# Reading an antibody interface on a BON domain protein

The surface covered by this antibody Fv, on a BON domain-containing protein from Planctomycetota, was a helical face of mixed hydrophobic and charged side chains, bordered by loops and a strand. The structures and binding outcomes here were all computed, and none was measured.

Target sequence: MPLVIADSTPDNLCRRIEASIQRVVEVHDFSCSVEDGKLILRGQVESRDDALMCVVVARSVPGVETIVSDIKVLG

Starting Fv: VH: EVQLVESGAEVKKPGSSVKVSCKASGDNFRDLLLSWVRQAPGQGLEWMGGILAILDTINYAQKFQGRVTITADESTSTAYMELSSLRSEDTAVYYCARLGAMEVGGGTYQLAMDVWGQGTTVTVSS VL: QSALTQPASVSGSLGQSVTISCTGSSSDVSRIKYVSWYQQHPGKAPNLMIYDTNRASGVSNRFSGSKSGNTASLTISGLQAEDEADYYCSSDLRRLITVFGGGTKLTVL

The predicted pose of the binder on its target:
């Protein structure tokens, strides 16, 4: 399977990340932004495993380099 | 506490195919990001490809494009790597490994292979 | 040709320190940002030792990671016979691609 190259504009990238995350993790108040070349994830999840899954999913999206997570675990 | 157990050693002829399995124990097989890494005798580690089953996301190293197929079977919690058109140079130990999300500081995360299978020796000889 | 360059071998005496380097190329695919280190004894799977500058769970504080510019370094202090192994650096690139250095054989004299 060839490597897929996708459009990496910040808004397009964050929309794809949100779509991918919401398919597999319930995240409340999710937001994504690009600051200083880093993708910053925010929101609330119910477990640490869900928070780590958000990171893994975001890293799977084409064009993602550095992930900063500010996702909080409700608890 | 994910554990990865791989299938047993294989002896293959050139031109044939081999399919190595990697059975995961522990929670949430679908959530695992699994990679395949090989190591020829006396050589270094070589990444072959990986899969995130929950999103059906698969990537292959360019060197193996067209010869490697990575799949997963959620019902058995097992991932597979199939390498076709085998050559003597494909003699190696084949590992599966989990890429875990590791915080490196300041909320920044990177992936690292924090769980490894025991390795499957594949010998290709005529 | 690995995108991460390591020396082929290093050696040190019992009780001394050694440093193994890992230098990235300037290409986009091989940029070094965060490097992980793996230890591999003969016949065994690799073990994660260091991710960036953090020790993996259970790893002795004799192992430390550092970075400067385009070079990451693994330093092993108080060398013991059991440290004799192969050491690999790796970098996690975009799209879930992982690259490994060529590996360094540590001999304890």
């Amino acid at each position: 399977m060839p490597l897929v190259i996708a459009d990496s504009t910040p808004d397009n990238l964050c929309r794809r990340i949100e779509a991918s995350i919401q398919r597999v993790v319930e995240v409340h108040d999710f937001s994504c932004s690009v600051e200083d070349g880093k993708l910053i994830l925010r929101g609330q999840v119910e477990s640490r495993d869900d928070a780590l899954m958000c990171v893994v999913v975001a890293r799977s999206v084409p064009g993602v380099e550095t992930i900063v997570s500010d996702i909080k675990v409700l608890g | 506490e994910v554990q990865l157990v791989e299938s047993g050693a294989e002896v293959k002829k050139p031109g044939s195919s081999v399919k190595v399995s990697c059975k995961a124990s522990g929670d949430n097989f679908r959530d695992l990001l699994l990679s395949w890494v090989r190591q020829a005798p006396g050589q270094g580690l070589e990444w072959m490809g990986g899969i995130l089953a929950i999103l059906d996301t698969i990537n292959y190293a360019q060197k193996f494009q067209g010869r490697v197929t990575i799949t997963a079977d959620e019902s058995t919690s097992t991932a597979y790597m199939e390498l076709s058109s085998l050559r003597s140079e494909d003699t190696a130990v084949y590992y599966c490994a989990r890429l875990g999300a590791m915080e490196v500081g300041g909320g920044t995360y990177q992936l690292a292979m924090d769980v490894w299978g025991q390795g499957t020796t594949v010998t290709v000889s005529s | 040709q690995s995108a991460l360059t390591q020396p082929a071998s290093v050696s040190g005496s019992l009780g001394q320190s050694v440093t193994i380097s890992c230098t990235g190329s300037s290409s986009d695919v091989s940029r070094i940002k965060y490097v992980s280190w793996y230890q591999q004894h003969p016949g065994k799977a690799p073990n994660l030792m260091i991710y960036d500058t953090n020790r993996a769970s259970g790893v002795s504080n004799r192992f430390s990671g550092s970075k400067s510019g385009n070079t990451a370094s693994l330093t092993i202090s108080g060398l013991q016979a059991e440290d004799e192994a192969d050491y690999y650096c790796s970098s996690d690139l975009r799209r879930l691609i992982t690259v490994f250095g060529g590996g360094t054989k540590l001999t304890v004299l």

Numbering is sequential along each chain. Antibody residues are marked heavy or light, and all others belong to the target.

## Light CDR3 and heavy CDR3

The first mutant had glutamine in place of light Arg95, which rested against target Pro62. It ranked higher than the start and became the running best. Glutamine kept that contact, so the benefit may have come from removing a positive charge near target Arg59.

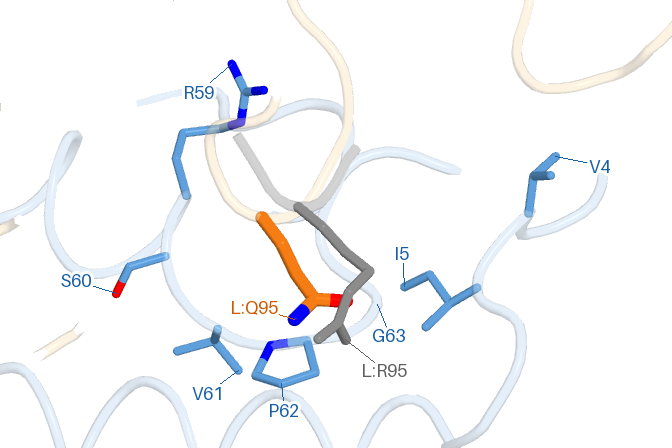
Glutamine (orange) in place of light Arg95 (gray), with target residues including Arg59 and Pro62 in blue. Dashes in these pictures mark polar contacts in a single prediction; the discussion ignores those that don't recur across predictions.

Next came glutamate in place of heavy Leu111, glutamine in place of light Asp92 and phenylalanine in place of light Arg94. The leucine lay against Arg59, the aspartate formed a salt bridge with it, and the arginine grazed Arg59, Val64 and Glu65. Predicted binding was weaker. Glutamate made its own bridge to Arg59, apparently too little compensation, while both new light residues hardly reached the target.

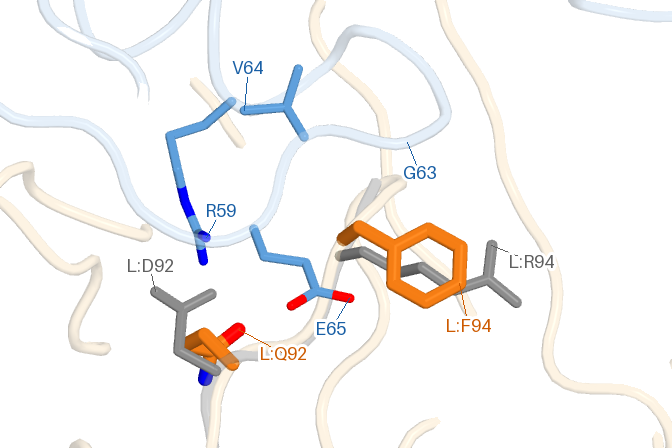
Phenylalanine in place of light Arg94 and glutamine in place of light Asp92, near Arg59 and Glu65.

Serine in place of light Asp92 changed that salt-bridging residue alone, and the mutant ranked lower. Serine hydrogen-bonded to Arg59 through both backbone and side chain, suggesting that neutral bonds could not replace the charge.

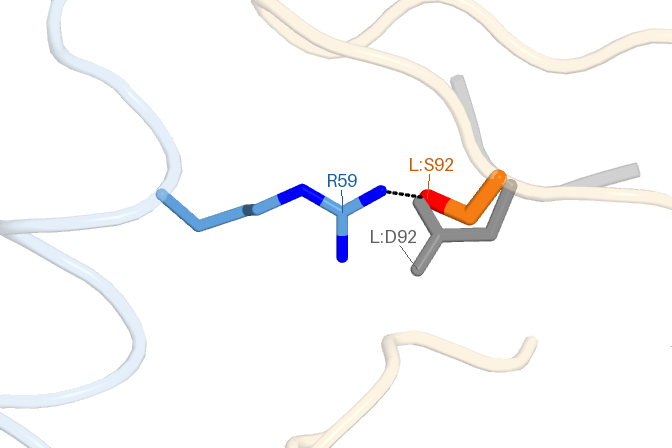
Serine in place of light Asp92, beside Arg59.

The following mutant combined threonine in place of heavy Ala101, lysine in place of heavy Gly107 and isoleucine in place of heavy Leu111. The alanine skimmed Leu52, Val55 and Val56, the glycine shared a backbone hydrogen bond with Ser69, and the leucine leaned on Arg59. The calculation strongly disfavored it. Threonine met Val55, and lysine bridged to Asp70 but approached the like-charged Lys72. Isoleucine largely let go of Arg59, leaving several possible culprits.

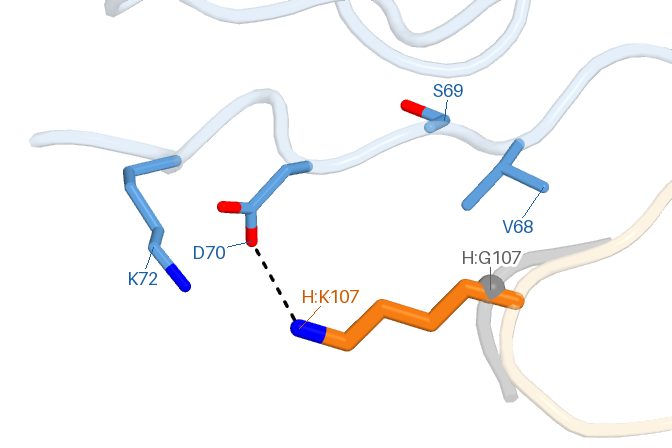
Lysine in place of heavy Gly107, near Ser69, Asp70 and Lys72.

With aspartate in place of heavy Leu111, the leucine against Arg59, predicted binding was far weaker. Aspartate gained a salt bridge to Arg59, but light Leu93 lost its backbone bond there, and heavy-chain packing on Val24 and Val56 lapsed. Leucine's hydrophobic shape probably mattered more here than charge pairing.

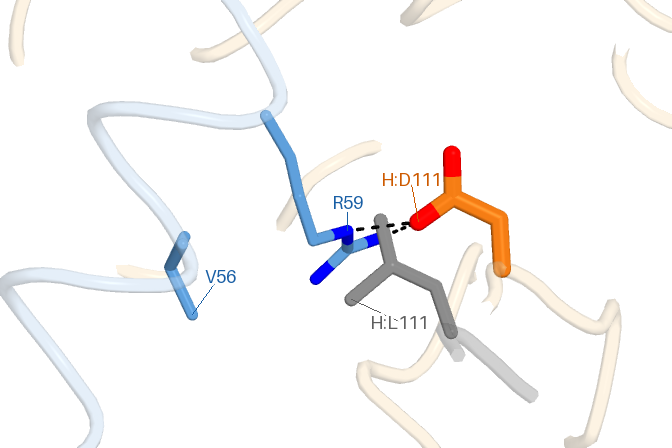
Aspartate in place of heavy Leu111, near Val56 and Arg59.

Another mutant carried phenylalanine in place of light Tyr34, which brushed Thr66, plus tyrosine in place of light Asp92 and isoleucine in place of light Leu93, both partners of Arg59. It ranked far lower. The new tyrosine lay against Arg59 and bonded to its backbone, but the salt bridge and the light Leu93 hydrogen bond were gone. The antibody also shifted on the target, perhaps to accommodate the ring.

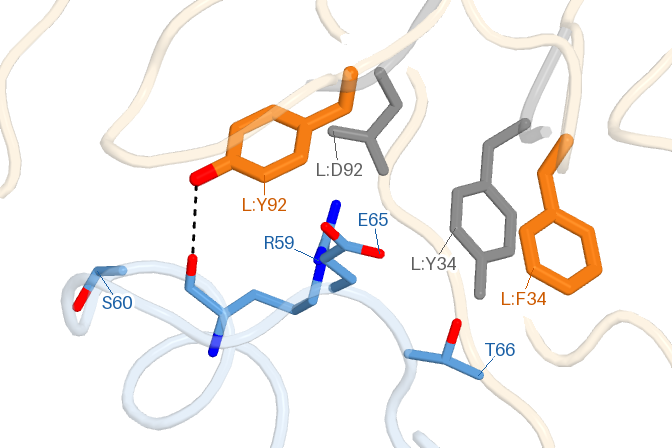
Tyrosine in place of light Asp92 and phenylalanine in place of light Tyr34, near Arg59 and Thr66.

Isoleucine in place of heavy Gly107, the backbone partner of Ser69, gave a much poorer predicted binder. The contacts did not explain this, since the bond survived and isoleucine added packing on Val68, Ser69 and Asp70. The loop may need a backbone shape that glycine adopts more easily than isoleucine or lysine.

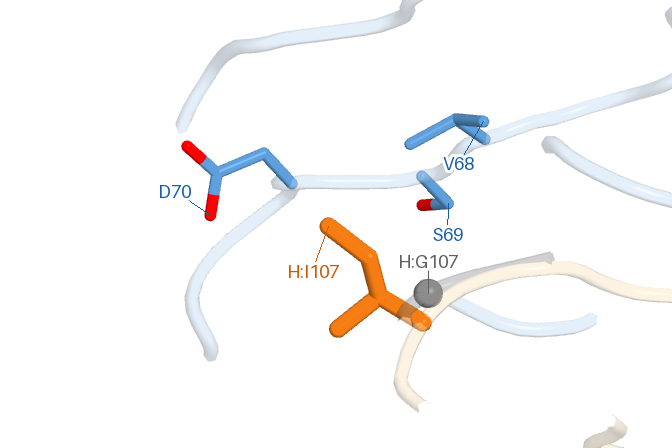
Isoleucine in place of heavy Gly107, beside Val68, Ser69 and Asp70.

## The helical face

Arginine was then tried in place of heavy Asp31, which lay against Met53. Predicted binding was stronger, making this the running best. Arginine kept that contact, bridged to Asp49 and Asp50, and hydrogen-bonded to the Val24 backbone. Matching this acidic patch apparently outweighed losses elsewhere, including the backbone bond from heavy Tyr109 to Ile67.

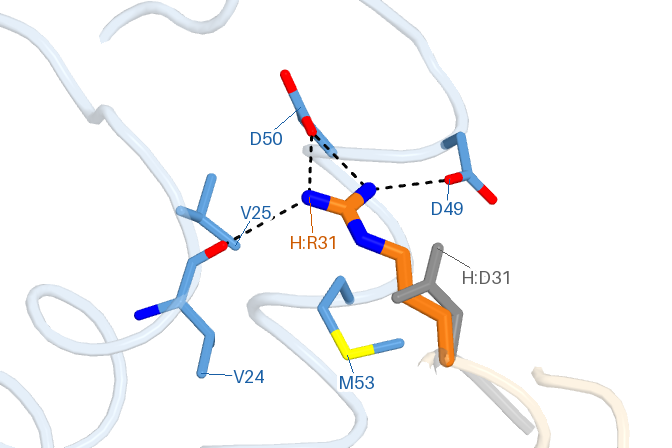
Arginine in place of heavy Asp31, near Val24, Asp49, Asp50 and Met53.

The next mutant put tryptophan in place of both heavy Tyr109 and heavy Leu111, and isoleucine in place of light Gln95. The tyrosine touched Leu52, Val55 and Arg59, the leucine now only grazed Val56 and Arg59, and the glutamine engaged Pro62 and the Arg59 backbone. It ranked lower. Both rings settled on the helix and isoleucine met Arg59 and Ser60, but the glutamine's backbone bond and the light Asp92 salt bridge disappeared, possibly through crowding.

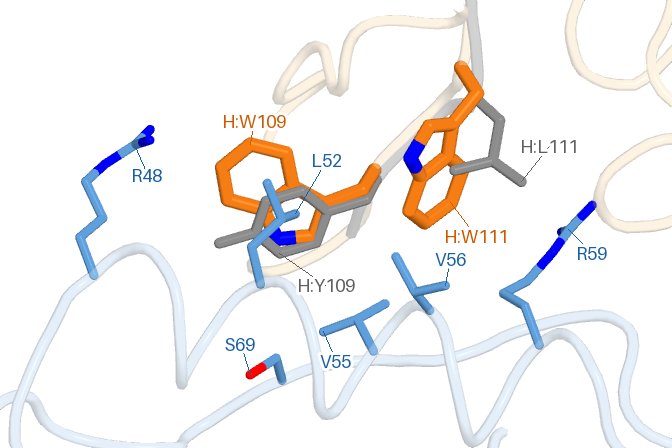
Tryptophan in place of heavy Tyr109 and heavy Leu111, near Leu52, Val55, Val56 and Arg59.

Tyrosine in place of heavy Leu55 altered a side chain nestled among Arg23, Val24 and Val57. The calculation disfavored it by a wide margin. Tyrosine kept those neighbors and bonded to the Ser20 backbone, yet heavy Arg31 lost its bridge to Asp49 and light Gln95 its bond to Arg59. The larger ring may have disturbed the overall fit.

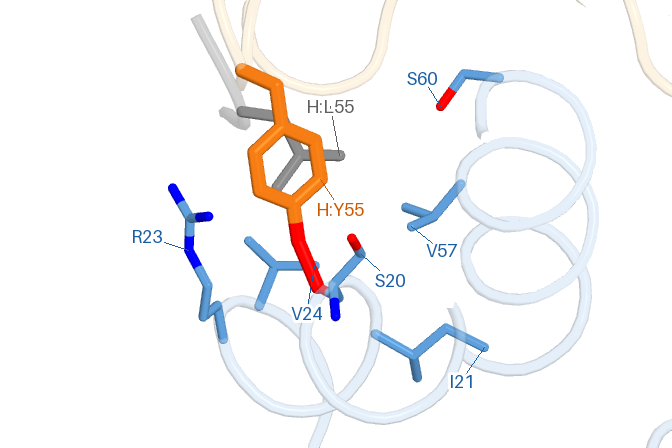
Tyrosine in place of heavy Leu55, near Ser20, Arg23, Val24 and Val57.

## The strand and the rim of the site

Alanine in place of heavy Leu33 came with isoleucine in place of heavy Thr108 and glycine in place of light Arg94. The leucine had slight contact with Val56, as did the threonine with Ile67 and Val68, while the arginine bridged to Glu65. This mutant ranked higher and became the running best. Isoleucine settled on Thr66, and although the two small residues made little contact, heavy Leu52 gained packing on Met53 and Val56, and heavy Ala101 on Val55. Closer hydrophobic contact plausibly helped, though no single mutation could be credited.

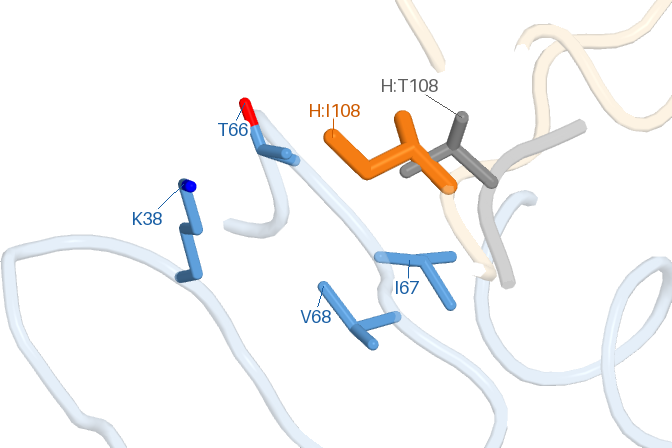
Isoleucine in place of heavy Thr108, near Thr66, Ile67 and Val68.

Threonine in place of light Gly94, which scarcely reached Arg59, left predicted binding about the same. Its new contact with Val64 seemed to add little, and glycine stayed.

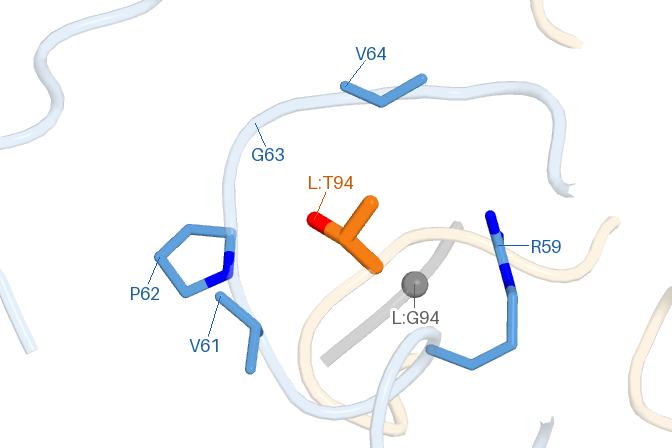
Threonine in place of light Gly94, near Arg59 and Val64.

Tryptophan in place of heavy Ile54, which sat on Val24, made a poorer predicted binder. The ring still touched Val24, but heavy Arg31 lost its bonds to Val24 and Asp49, and heavy Leu52 left Val56. Bulk probably displaced these neighbors, at a cost that new light Tyr34 contacts did not repay.

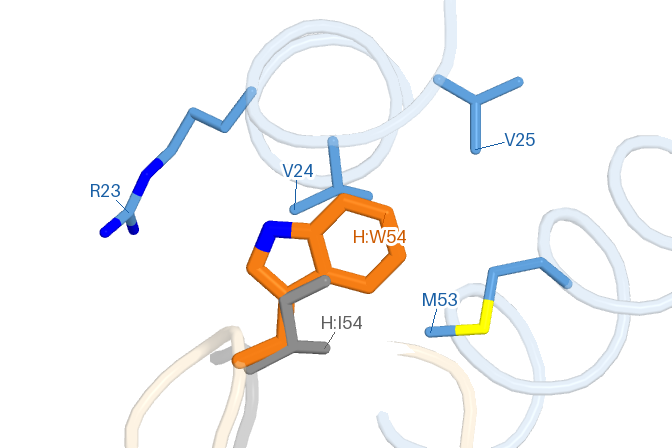
Tryptophan in place of heavy Ile54, near Val24 and Met53.

Then came tyrosine in place of heavy Asn59, valine in place of heavy Tyr109 and glutamine in place of light Gly94. The asparagine brushed Met1 and the glycine Arg59, while heavy Tyr109 bonded to Arg48 and Ile67 and lay across Val55 and Ser69. Predicted binding was weaker. The new tyrosine and glutamine bonded to the backbones of Ser60 and Gly63, respectively. Valine kept Val55 and Ile67 but lost Arg48 and Ser69, a plausible cause that was never isolated.

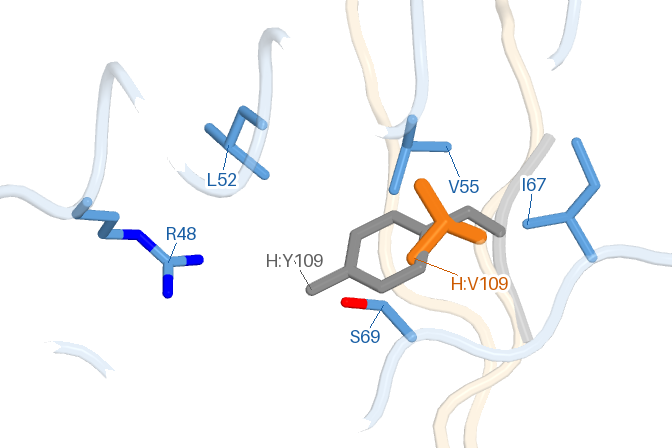
Valine in place of heavy Tyr109, near Arg48, Val55, Ile67 and Ser69.

With valine in place of heavy Ile108, which rested on Thr66, the ranking hardly moved and isoleucine was retained. Valine only skimmed the strand, suggesting that the Thr66 contact was dispensable.

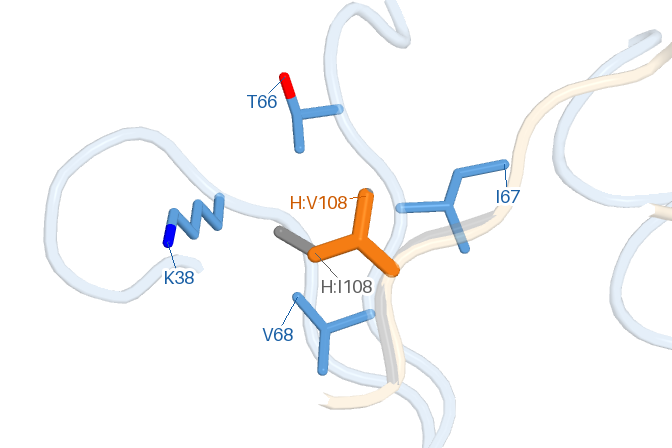
Valine in place of heavy Ile108, near Thr66, Ile67 and Val68.

Alanine in place of heavy Val104, which had no lasting target contact, was neither favored nor disfavored and was not kept. Alanine also stayed clear of the target, which probably explained the tie.

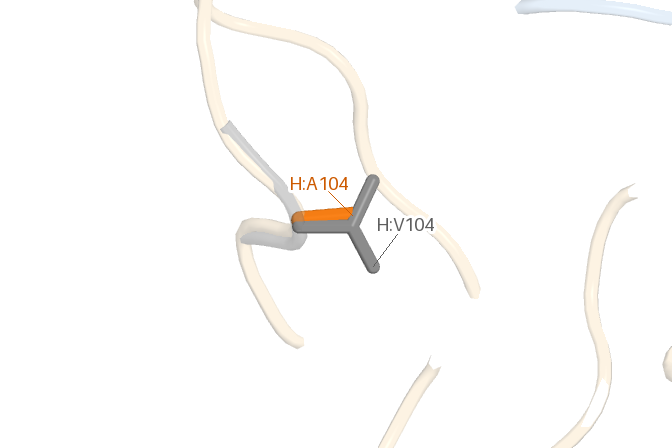
Alanine in place of heavy Val104, with no target residue close enough to draw.

Proline in place of heavy Ala33 was combined with glutamine in place of heavy Asp56 and glycine in place of light Gln95. The alanine grazed Val56 and the aspartate Arg23, while light Gln95 engaged Arg59 and Pro62. The mutant ranked about level with the running best, which stood. Proline met Val56, the new glutamine made no stable contact, and glycine preserved the backbone bond to Arg59. That bond may have mattered more than the side chain, although the mutations could have offset one another.

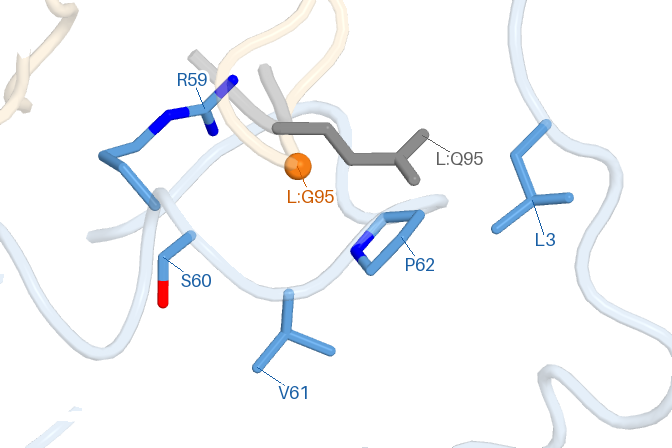
Glycine in place of light Gln95, near Arg59 and Pro62.

Lysine in place of heavy Met102, another residue without a persistent target partner, left predicted binding essentially unchanged and was not carried forward. Lysine found no partner either, so its charge likely had little to act on.

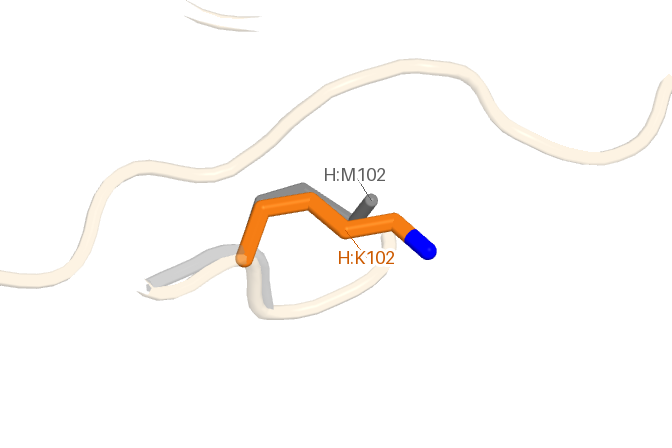
Lysine in place of heavy Met102, with no target residue close enough to draw.

## The interface as a whole

The best design overall carried heavy Arg31, heavy Ala33, heavy Ile108, light Gly94 and light Gln95. It ranked far higher than the start, with a confidently predicted interface.

Final Fv: VH: EVQLVESGAEVKKPGSSVKVSCKASGDNFRRLALSWVRQAPGQGLEWMGGILAILDTINYAQKFQGRVTITADESTSTAYMELSSLRSEDTAVYYCARLGAMEVGGGIYQLAMDVWGQGTTVTVSS VL: QSALTQPASVSGSLGQSVTISCTGSSSDVSRIKYVSWYQQHPGKAPNLMIYDTNRASGVSNRFSGSKSGNTASLTISGLQAEDEADYYCSSDLGQLITVFGGGTKLTVL

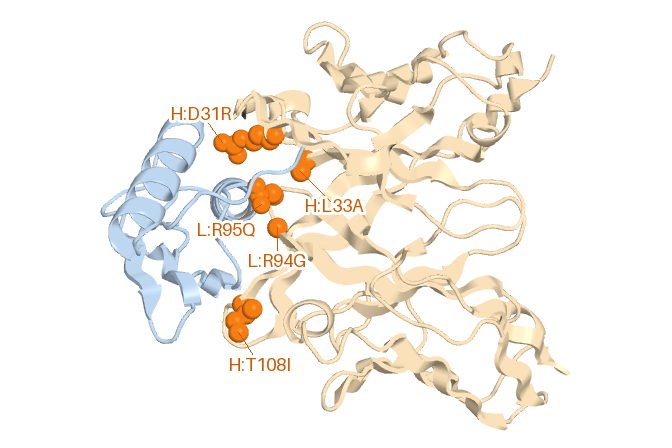
The final complex, with the target pale blue, the antibody pale orange and side chains that differ from the start as orange spheres.

The predictions favored complementary charge at two places: heavy Arg31 facing Asp49 and Asp50, and light Asp92 facing Arg59. Nearby, they preferred neutral glutamine to arginine at light 95, and leucine at heavy 111. The helical face was covered by aliphatic side chains, including heavy Leu52, heavy Ile54 and heavy Leu55, while heavy Gly107 and heavy Tyr109 paired their backbones with the strand.

The calculation tolerated the single mutations tried late at light 94 and at heavy 102, 104 and 108. It disfavored aromatic bulk at heavy 54 or 55, an acid at heavy 111, a large side chain at heavy 107 and removal of the acid at light 92, even when the replacement made new contacts.